Greasy Helix, Polar Rim: A Minibinder on a DUF1857 Family Protein

The target is a DUF1857 family protein from Myxococcota, and the site poses a mixed chemical problem. Its center is a helix rich in phenylalanine and leucine, which calls for hydrophobic partners. Around that helix lie loops and strand edges with exposed backbone groups and a few charged side chains, which call for polar ones. A binder must satisfy both without letting either chemistry stray into the other's territory. The binder here is a 94-residue helical minibinder, altered step by step, with each step starting from the best sequence so far, called the parent sequence. All structures and all effects on binding described below are computed by a prediction model; none has been measured in a laboratory.

Target sequence: MSVWFEGEGDIACSLQRVKDELRSPGAFYVGVIAEMPGLSRVELIDEGADFVILETNEGTMRRTNISVQVEPERVVVELDEVYEAGSKVTAKTHFLDEFTATEAGVRHRTALSGVEAKGFLGFLYRNLASKNIGNAFLAAYRKHLETA

Starting binder sequence: MSKKEELIEELLELFAEILEVLETLIAYKEDNGIDTDEAKYYFREILDLYRTIKNNGLAFSEEELEDLAGIYRAIVAFVRISTKNSDWYKKYRR

Structure prediction before any mutation:
Amino acid sequence: MSVWFEGEGDIACSLQRVKDELRSPGAFYVGVIAEMPGLSRVELIDEGADFVILETNEGTMRRTNISVQVEPERVVVELDEVYEAGSKVTAKTHFLDEFTATEAGVRHRTALSGVEAKGFLGFLYRNLASKNIGNAFLAAYRKHLETA
Amino acid sequence: MSKKEELIEELLELFAEILEVLETLIAYKEDNGIDTDEAKYYFREILDLYRTIKNNGLAFSEEELEDLAGIYRAIVAFVRISTKNSDWYKKYRR
């Protein structure tokens, strides 16, 4: 499936901080998703070895098939997200996030792909193709990881 | 004001915001020679919803209005993020 967004940025944190955060994926994603524009009341509902379920003011975010590959200077995380807002709005997205150690911190690269949404939301994804959504995710990770 | 009336007012605001975005998108597509049929289809659909809620919103149950509000809150949140500080949106909105 084609990539909808690719982007990167620098985070002033250690790669070890990223590794530590990923030991508690539920708390990690609550912290990250709470930094997304327009989202409030982000709560952890459930989690397991490879999934996290969050509730937000908009609906339910199910992050599944979480795969973490850890190397000495690099961490790669992949996951599938299904976001359900209201009874009929569903969006599916595949996320890839790579964190690479640098002299000053971490280089974060993100890719959003396989976007599936039907009807009006699907039309909006296709026609409002926007760096803003991807950049919001980059900023959310940075804000969370840079907060002590 | 009743809960129904609050939901109706909210829905009309959400629809109005979506209609403005669709109108702007259509203007952008026209100026760039891009097909507008699908955008116009959704403009009409949202306009029809706006008119239905404006004229007969009280005929809906509170549960139906809550469900619609949830849907369109999520859509407007997506739209707001997507169009924030967007050069094409600023250009064609006016």
């Amino acid at each position: 499936m084609s990539v909808w967004f690719e982007g990167e940025g620098d985070i002033a944190c250690s790669l070890q901080r990223v590794k530590d955060e990923l030991r508690s994926p539920g708390a990690f994603y609550v912290g990250v998703i709470a930094e997304m524009p327009g989202l409030s009341r982000v709560e952890l509902i459930d989690e397991g070895a490879d999934f996290v379920i969050l509730e937000t003011n908009e609906g339910t975010m199910r992050r599944t098939n979480i795969s973490v590959q850890v190397e000495p200077e690099r961490v790669v995380v992949e996951l599938d997200e299904v976001y359900e807002a209201g009874s009929k709005v569903t969006a599916k997205t595949h996320f890839l996030d790579e964190f690479t150690a640098t002299e000053a911190g971490v280089r974060h690269r993100t890719a959003l792909s396989g976007v599936e949404a039907k009807g009006f939301l699907g039309f909006l994804y296709r026609n409002l193709a926007s760096k803003n959504i991807g950049n919001a995710f980059l900023a959310a990770y940075r804000k969370h990881l840079e907060t002590a | 004001m009743s809960k129904k009336e609050e939901l109706i007012e909210e829905l009309l605001e959400l629809f109005a915001e979506i209609l403005e975005v669709l109108e702007t998108l259509i203007a952008y597509k026209e100026d760039n020679g891009i097909d507008t049929d699908e955008a116009k289809y959704y403009f009409r659909e949202i306009l029809d919803l706006y008119r239905t809620i404006k004229n007969n919103g009280l005929a809906f149950s509170e549960e139906e209005l809550e469900d619609l509000a949830g849907i369109y809150r999520a859509i407007v949140a997506f739209v707001r993020i997507s169009t924030k500080n967007s050069d094409w949106y600023k250009k064609y909105r006016r």

In the starting model, binder helix 1 lays I18, L22 and L25 against the target's F120 and F123, while K29 hydrogen-bonds to the target's N127. From helix 2, Y42 and I46 reach F120, and E38 forms a salt bridge with the target's R126. Helix 3 runs from the target's polar loop at S87, met by binder D67, to its N132, met by the backbone of binder I81, S82 and K84.

1. The first step makes the replacement S82M, late in binder helix 3. S82 is small; it rests against the target's L128, and its backbone hydrogen-bonds to the target's N132. If S82M is made, the binder is predicted to bind the target worse. The model gives no reliable placement for the new side chain, so its contacts cannot be read. A plausible inference is that a long methionine is too bulky where a serine fitted closely. The parent sequence stays as it was.

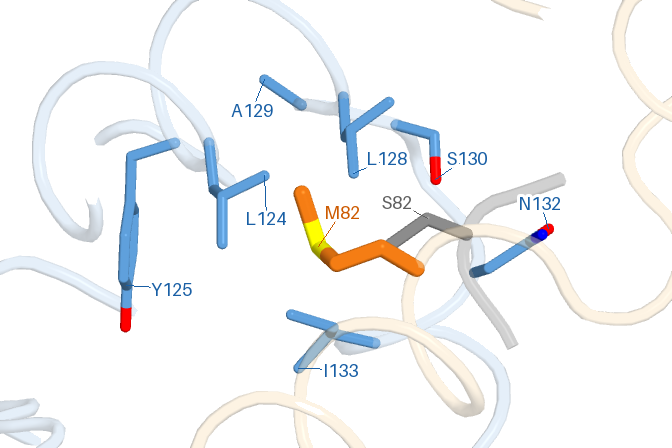
The S82M replacement, with the old side chain in gray, the new one in orange and target residues including L124, L128 and N132 in blue. Only one of the repeated predictions is pictured each time, with dashes for its possible hydrogen bonds; some don't hold up in repeat predictions, and the text doesn't count them.

2. G70A/I71N changes two neighbors in binder helix 3, facing the target's polar loop. G70 makes only marginal contact with the target's G86, and I71 lies against the target's K88 and V89. Basically, G70A/I71N is predicted to push binding upward, and by a large margin. The side chain of N71 now hydrogen-bonds to the backbone of the target's S87 and K88 while touching G86 and V89; A70 adds only faint contacts. The likely reason is that an amide can pair with exposed backbone groups, as isoleucine cannot, though the two replacements were made together and their shares are not separated. Both enter the parent sequence.

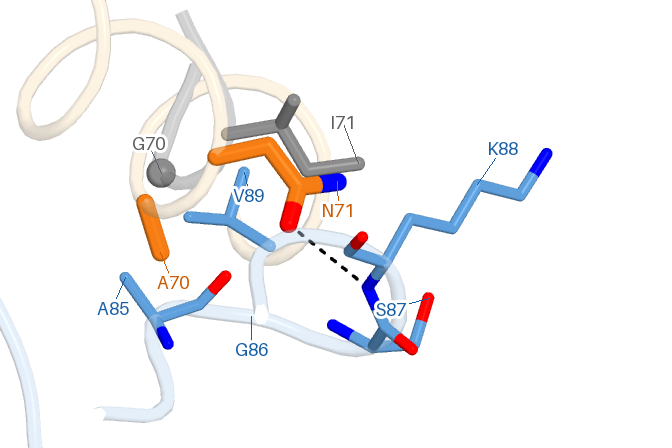
The I71N and G70A replacements beside the target's A85, G86, S87, K88 and V89.

3. N71T/A77H returns to position 71 and adds a change two helical turns further along. N71 holds the backbone hydrogen bonds just described, while A77 barely meets the target's E58. For the N71T/A77H variant, the interface with the target is predicted to bind no differently. T71 keeps only its contact with V89 and loses the hydrogen bonds. H77 gains one to the backbone of the target's P37, another to E58, and contacts with G38 and L39. A loss at one position may be offsetting a gain at the other, but the pair cannot show this. Neither replacement is carried forward.

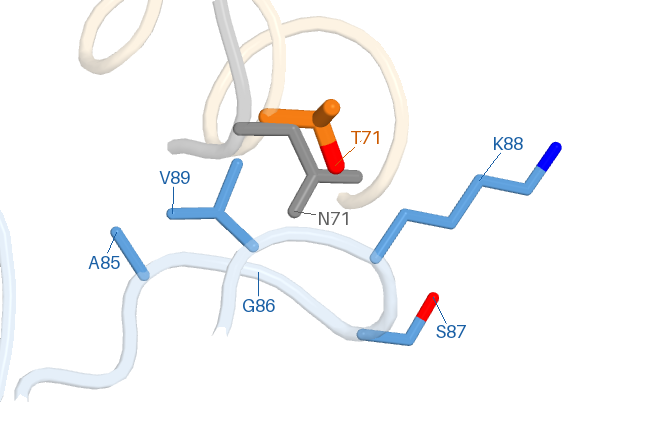
The N71T replacement beside the target's A85, G86, S87, K88 and V89.

4. V79I lengthens a side chain in binder helix 3 by one carbon. V79 rests against the target's L124. If V79I is made, the binder is predicted to bind the target equally well. I79 touches the same leucine and nothing new. Both side chains are branched and hydrophobic, so the extra carbon probably finds little additional surface. The parent sequence keeps V79.

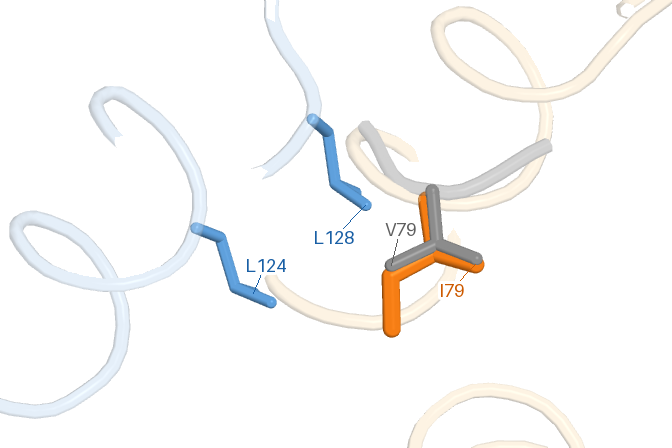
The V79I replacement beside the target's L124 and L128.

5. A77Y places a large aromatic residue where A77 has only a faint contact with the target's E58. Basically, A77Y is predicted to push binding upward. Y77 hydrogen-bonds through its side chain to the backbone of the target's P37 and lies against G38, L39 and E58. Tyrosine offers both a broad ring and a hydroxyl, which plausibly suits a loop that presents surface and backbone together. Y77 joins the parent sequence.

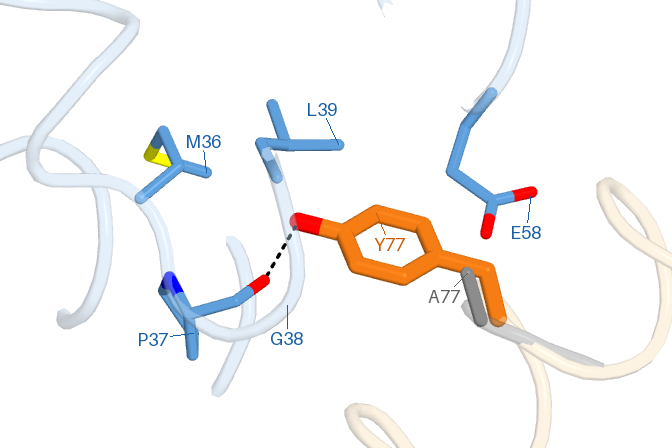
The A77Y replacement beside the target's M36, P37, G38, L39 and E58.

6. K29E/A74I pairs a charge reversal on binder helix 1 with a larger hydrophobic residue on helix 3. K29 hydrogen-bonds to the target's N127, and A74 sits against the target's Y83. For the K29E/A74I variant, the interface with the target is predicted to bind far worse. E29 has only a faint contact with N127. I74 touches more of the target, adding A85 and V89, yet neighboring I75 loses the target's L121 and L124. The added bulk may disturb its neighbor, and the lost hydrogen bond may also count, but the damage cannot be assigned to either replacement. Both are dropped.

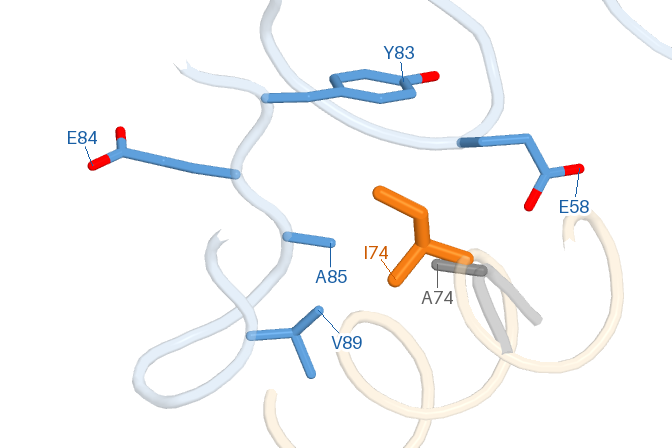
The A74I replacement beside the target's E58, Y83, E84, A85 and V89.

7. I18L exchanges one hydrophobic residue for its isomer near the start of binder helix 1, where I18 rests on the target's F120. If I18L is made, the binder is predicted to bind the target better. L18 touches the same phenylalanine. Elsewhere, binder Y42 gains a hydrogen bond to the backbone of the target's G119, Y77 reaches P37 and F78 reaches W4, while I75 loses L121 and L124. The local contact does not explain the gain; a small resettling of the binder is possible, but the contacts do not prove it. L18 enters the parent sequence.

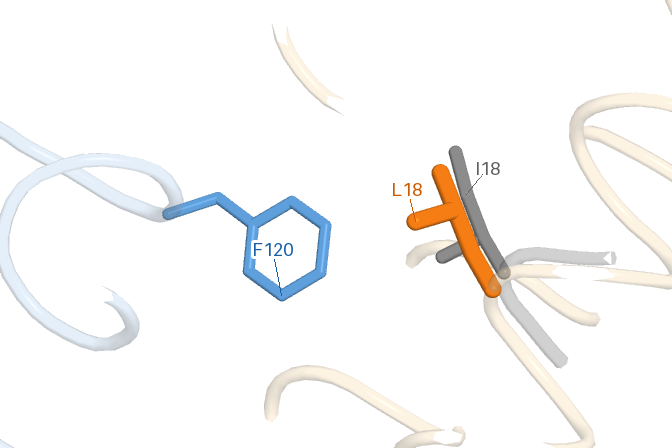
The I18L replacement beside the target's F120.

8. I75Y/T83Q makes two changes on binder helix 3. I75 lies against the target's V89 and F120, and T83 only grazes the target's N132. Basically, I75Y/T83Q is predicted to push binding downward. Y75 touches more than its predecessor, adding L121 and L124, and Q83 now meets L128. Yet binder Y42 loses its hydrogen bond to G119, and Y77 and F78 lose their contacts with P37 and W4. The larger ring may fit only by displacing other parts of the interface, though T83Q could share the blame. The parent sequence is unchanged.

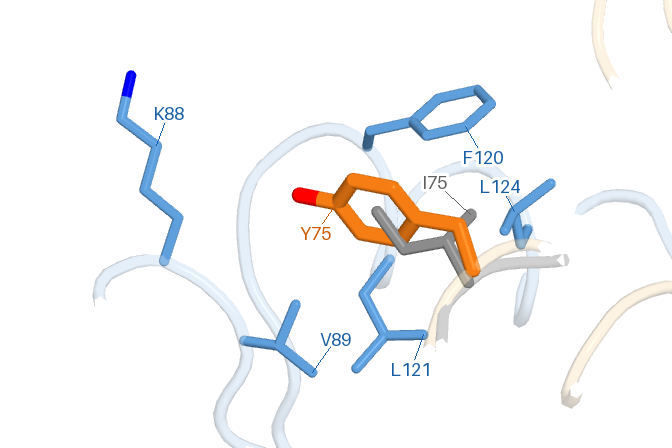
The I75Y replacement beside the target's K88, V89, F120, L121 and L124.

9. N71S/Y77W alters both polar anchor points of binder helix 3. N71 hydrogen-bonds to the backbone of the target's S87 and K88; Y77 does so to that of P37 and lies against G38, L39 and E58. For the N71S/Y77W variant, the interface with the target is predicted to bind no differently. S71 still hydrogen-bonds to the target's backbone, at A85, S87 and K88. W77 keeps the bond to P37 and touches M36 and I133, but no longer E58. Both substitutes retain polar hydrogen-bonding groups, which may be why little changes. Neither is adopted.

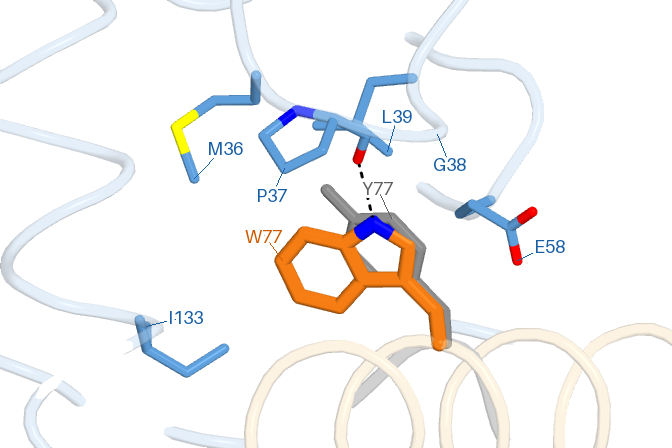
The Y77W replacement beside the target's M36, P37, G38, L39, E58 and I133.

10. L25S puts a small polar residue on binder helix 1, where L25 lies against the target's F123 and N127. If L25S is made, the binder is predicted to bind the target far worse. S25 has no lasting contact with the target. The probable cause is the loss of hydrophobic surface beside a phenylalanine, which a short hydroxyl-bearing side chain cannot replace. L25 remains.

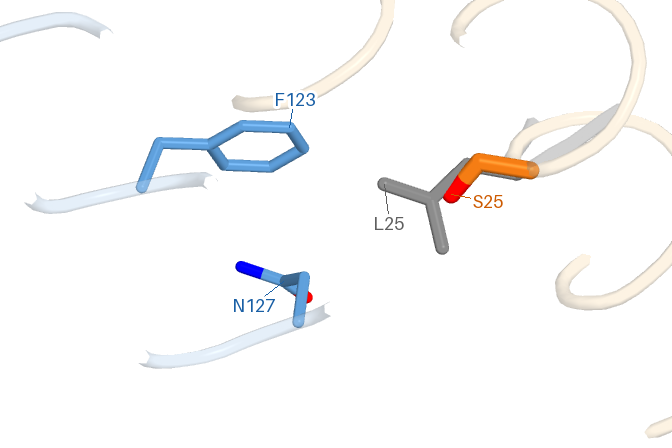
The L25S replacement beside the target's F123 and N127.

11. Y42A trims a tyrosine on binder helix 2 to a methyl group. Y42 hydrogen-bonds to the backbone of the target's G119 and lies against G119, F120 and F123. Basically, Y42A is predicted to push binding sharply downward. A42 still touches F120 and F123 but loses G119 altogether, and a new hydrogen bond from binder E38 to the target's N127 does not make up for it. The missing ring and hydroxyl are the likely reason. Y42 remains.

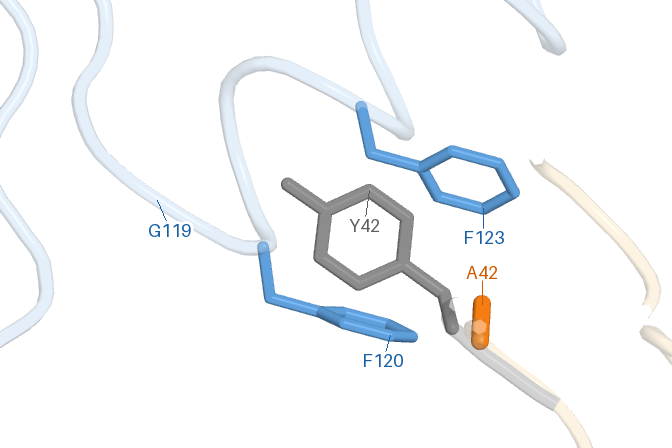
The Y42A replacement beside the target's G119, F120 and F123.

12. L22H brings a polar ring to the middle of binder helix 1, where L22 sits between the target's F120 and F123. For the L22H variant, the interface with the target is predicted to bind far worse. H22 keeps F120 and loses F123, and the hydrogen bond from binder Y42 to G119 disappears as well. Imidazole is polar and can carry charge, so it is probably a poor guest between two phenylalanines. L22 remains.

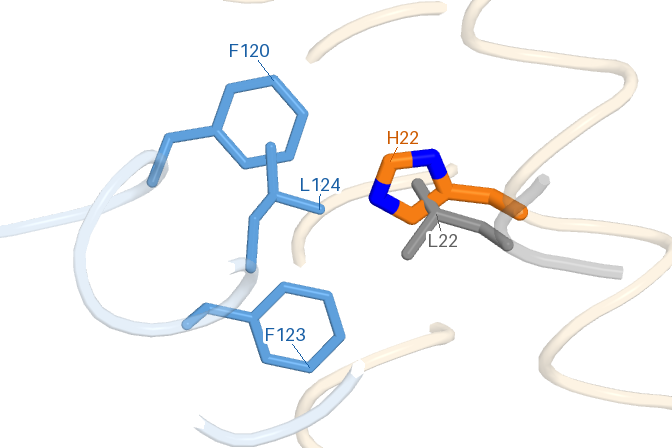
The L22H replacement beside the target's F120, F123 and L124.

13. W88F reduces the aromatic residue of binder helix 4, where W88 rests against the target's L128. If W88F is made, the binder is predicted to bind the target equally well. F88 makes no steady contact, but binder L25 and T83 now touch L128. Those contacts may compensate for the one lost, which would make the tryptophan dispensable. The parent sequence keeps W88.

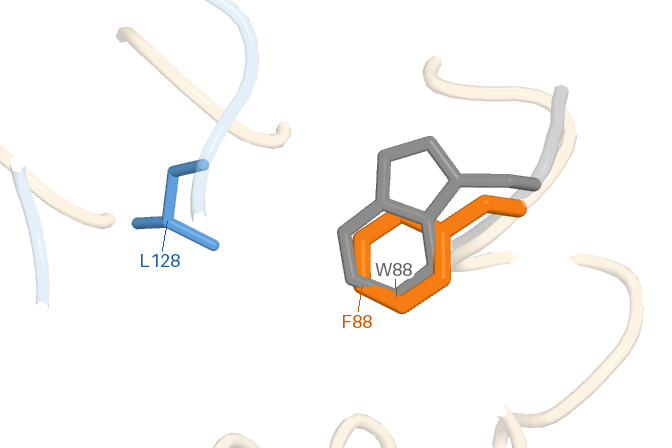
The W88F replacement beside the target's L128.

14. Y77E puts a negative charge at position 77, where Y77 hydrogen-bonds to the backbone of the target's P37 and touches P37, G38, L39 and E58. Basically, Y77E is predicted to push binding sharply downward. E77 retains only G38 and E58, and the hydrogen bond is gone. Its carboxylate also lies close to that of E58, so repulsion between like charges is a reasonable inference. Y77 remains.

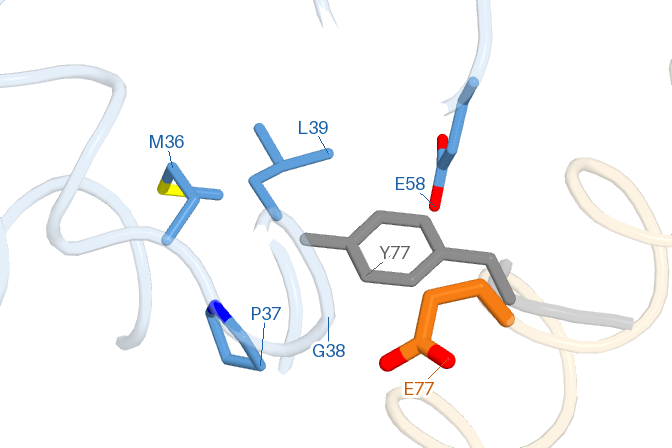
The Y77E replacement beside the target's M36, P37, G38, L39 and E58.

15. V79G removes the side chain that, in the parent sequence, rests against the target's L124. For the V79G variant, the interface with the target is predicted to bind worse. G79 has only a faint contact with L128, although binder T83 now touches that residue too. The simplest inference is that hydrophobic contact with L124 is worth keeping. V79 remains.

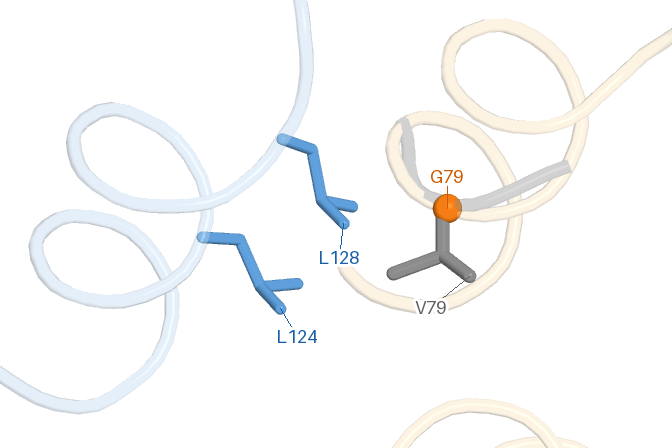
The V79G replacement beside the target's L124 and L128.

16. L25M/D67E makes two conservative changes. L25 lies against the target's F123 and N127, and the side chain of D67 hydrogen-bonds to both the backbone and side chain of the target's S87. If L25M/D67E is made, the binder is predicted to bind the target worse. M25 keeps its contacts and adds L128; E67 keeps its hydrogen bonds and adds G86. The contacts therefore do not explain the decline, nor does the pair show which replacement causes it. Neither is kept.

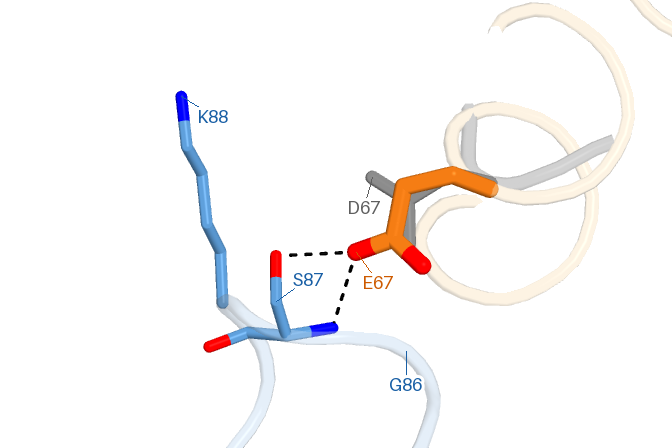
The D67E replacement beside the target's G86, S87 and K88.

17. Y77F removes a single hydroxyl from the tyrosine that hydrogen-bonds to the backbone of the target's P37. Basically, Y77F is predicted to push binding downward. F77 still lies against G38, L39 and E58, but the hydrogen bond and the contact with P37 are lost. Since the ring remains, the hydroxyl probably accounts for much of the tyrosine's value. Y77 remains.

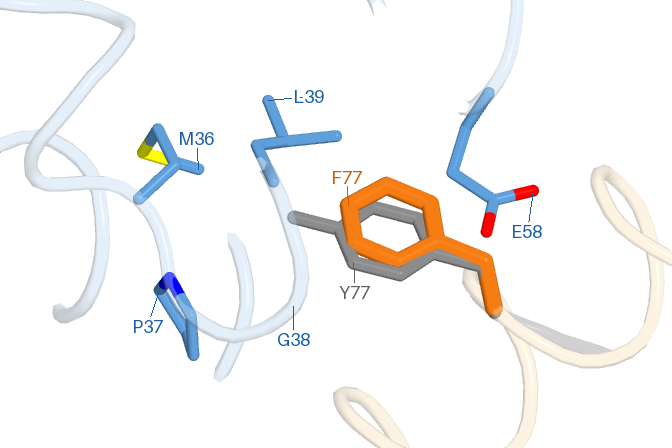
The Y77F replacement beside the target's M36, P37, G38, L39 and E58.

The best sequence of the series is thus the parent left by I18L. It differs from the starting binder by I18L/G70A/I71N/A77Y and is predicted to bind far better than it.

Final binder sequence: MSKKEELIEELLELFAELLEVLETLIAYKEDNGIDTDEAKYYFREILDLYRTIKNNGLAFSEEELEDLAANYRAIVYFVRISTKNSDWYKKYRR

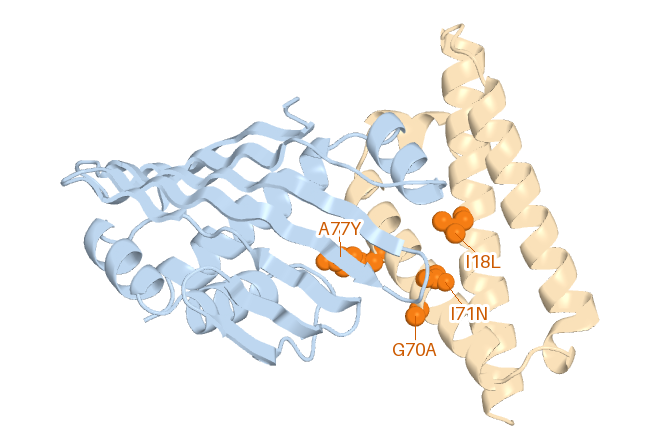
The whole final complex, with the target in pale blue, the binder in pale orange and the side chains that differ from the start as orange spheres.

What this target wants from a binder, so far as the predictions go, is a hydrophobic center with a polar rim. Against the target's F120 and F123, they favor leucine at binder positions 22 and 25: histidine at 22 and serine at 25 each cost a great deal. Position 18 favors leucine over isoleucine, for reasons the contacts leave unclear. Position 42 wants a full tyrosine, which covers the phenylalanines and also hydrogen-bonds to the backbone at G119.

On the rim, position 77 favors an aromatic ring that also carries a hydrogen-bonding group for the backbone of P37. Tyrosine is predicted to do better than alanine or phenylalanine, and a negative charge near E58 is to be avoided. Tryptophan and histidine were tried only alongside changes at 71, so their own merit is open. Position 71 appears to favor a small polar side chain facing the backbone of S87 and K88. Asparagine came in with G70A, and serine and threonine were tested only in pairs, so that lesson is tentative.

Size matters along the rest of helix 3. Position 79 accepts valine or isoleucine against L124 but not glycine, and position 82 favors serine over methionine. More contact is not always better: larger residues at 74 and 75 touched more of the target in variants predicted to be weaker, though each had a companion replacement. The same doubt covers K29E, L25M and D67E, so keeping K29, L25 and D67 is the cautious choice. Position 88, by contrast, tolerates phenylalanine in place of tryptophan.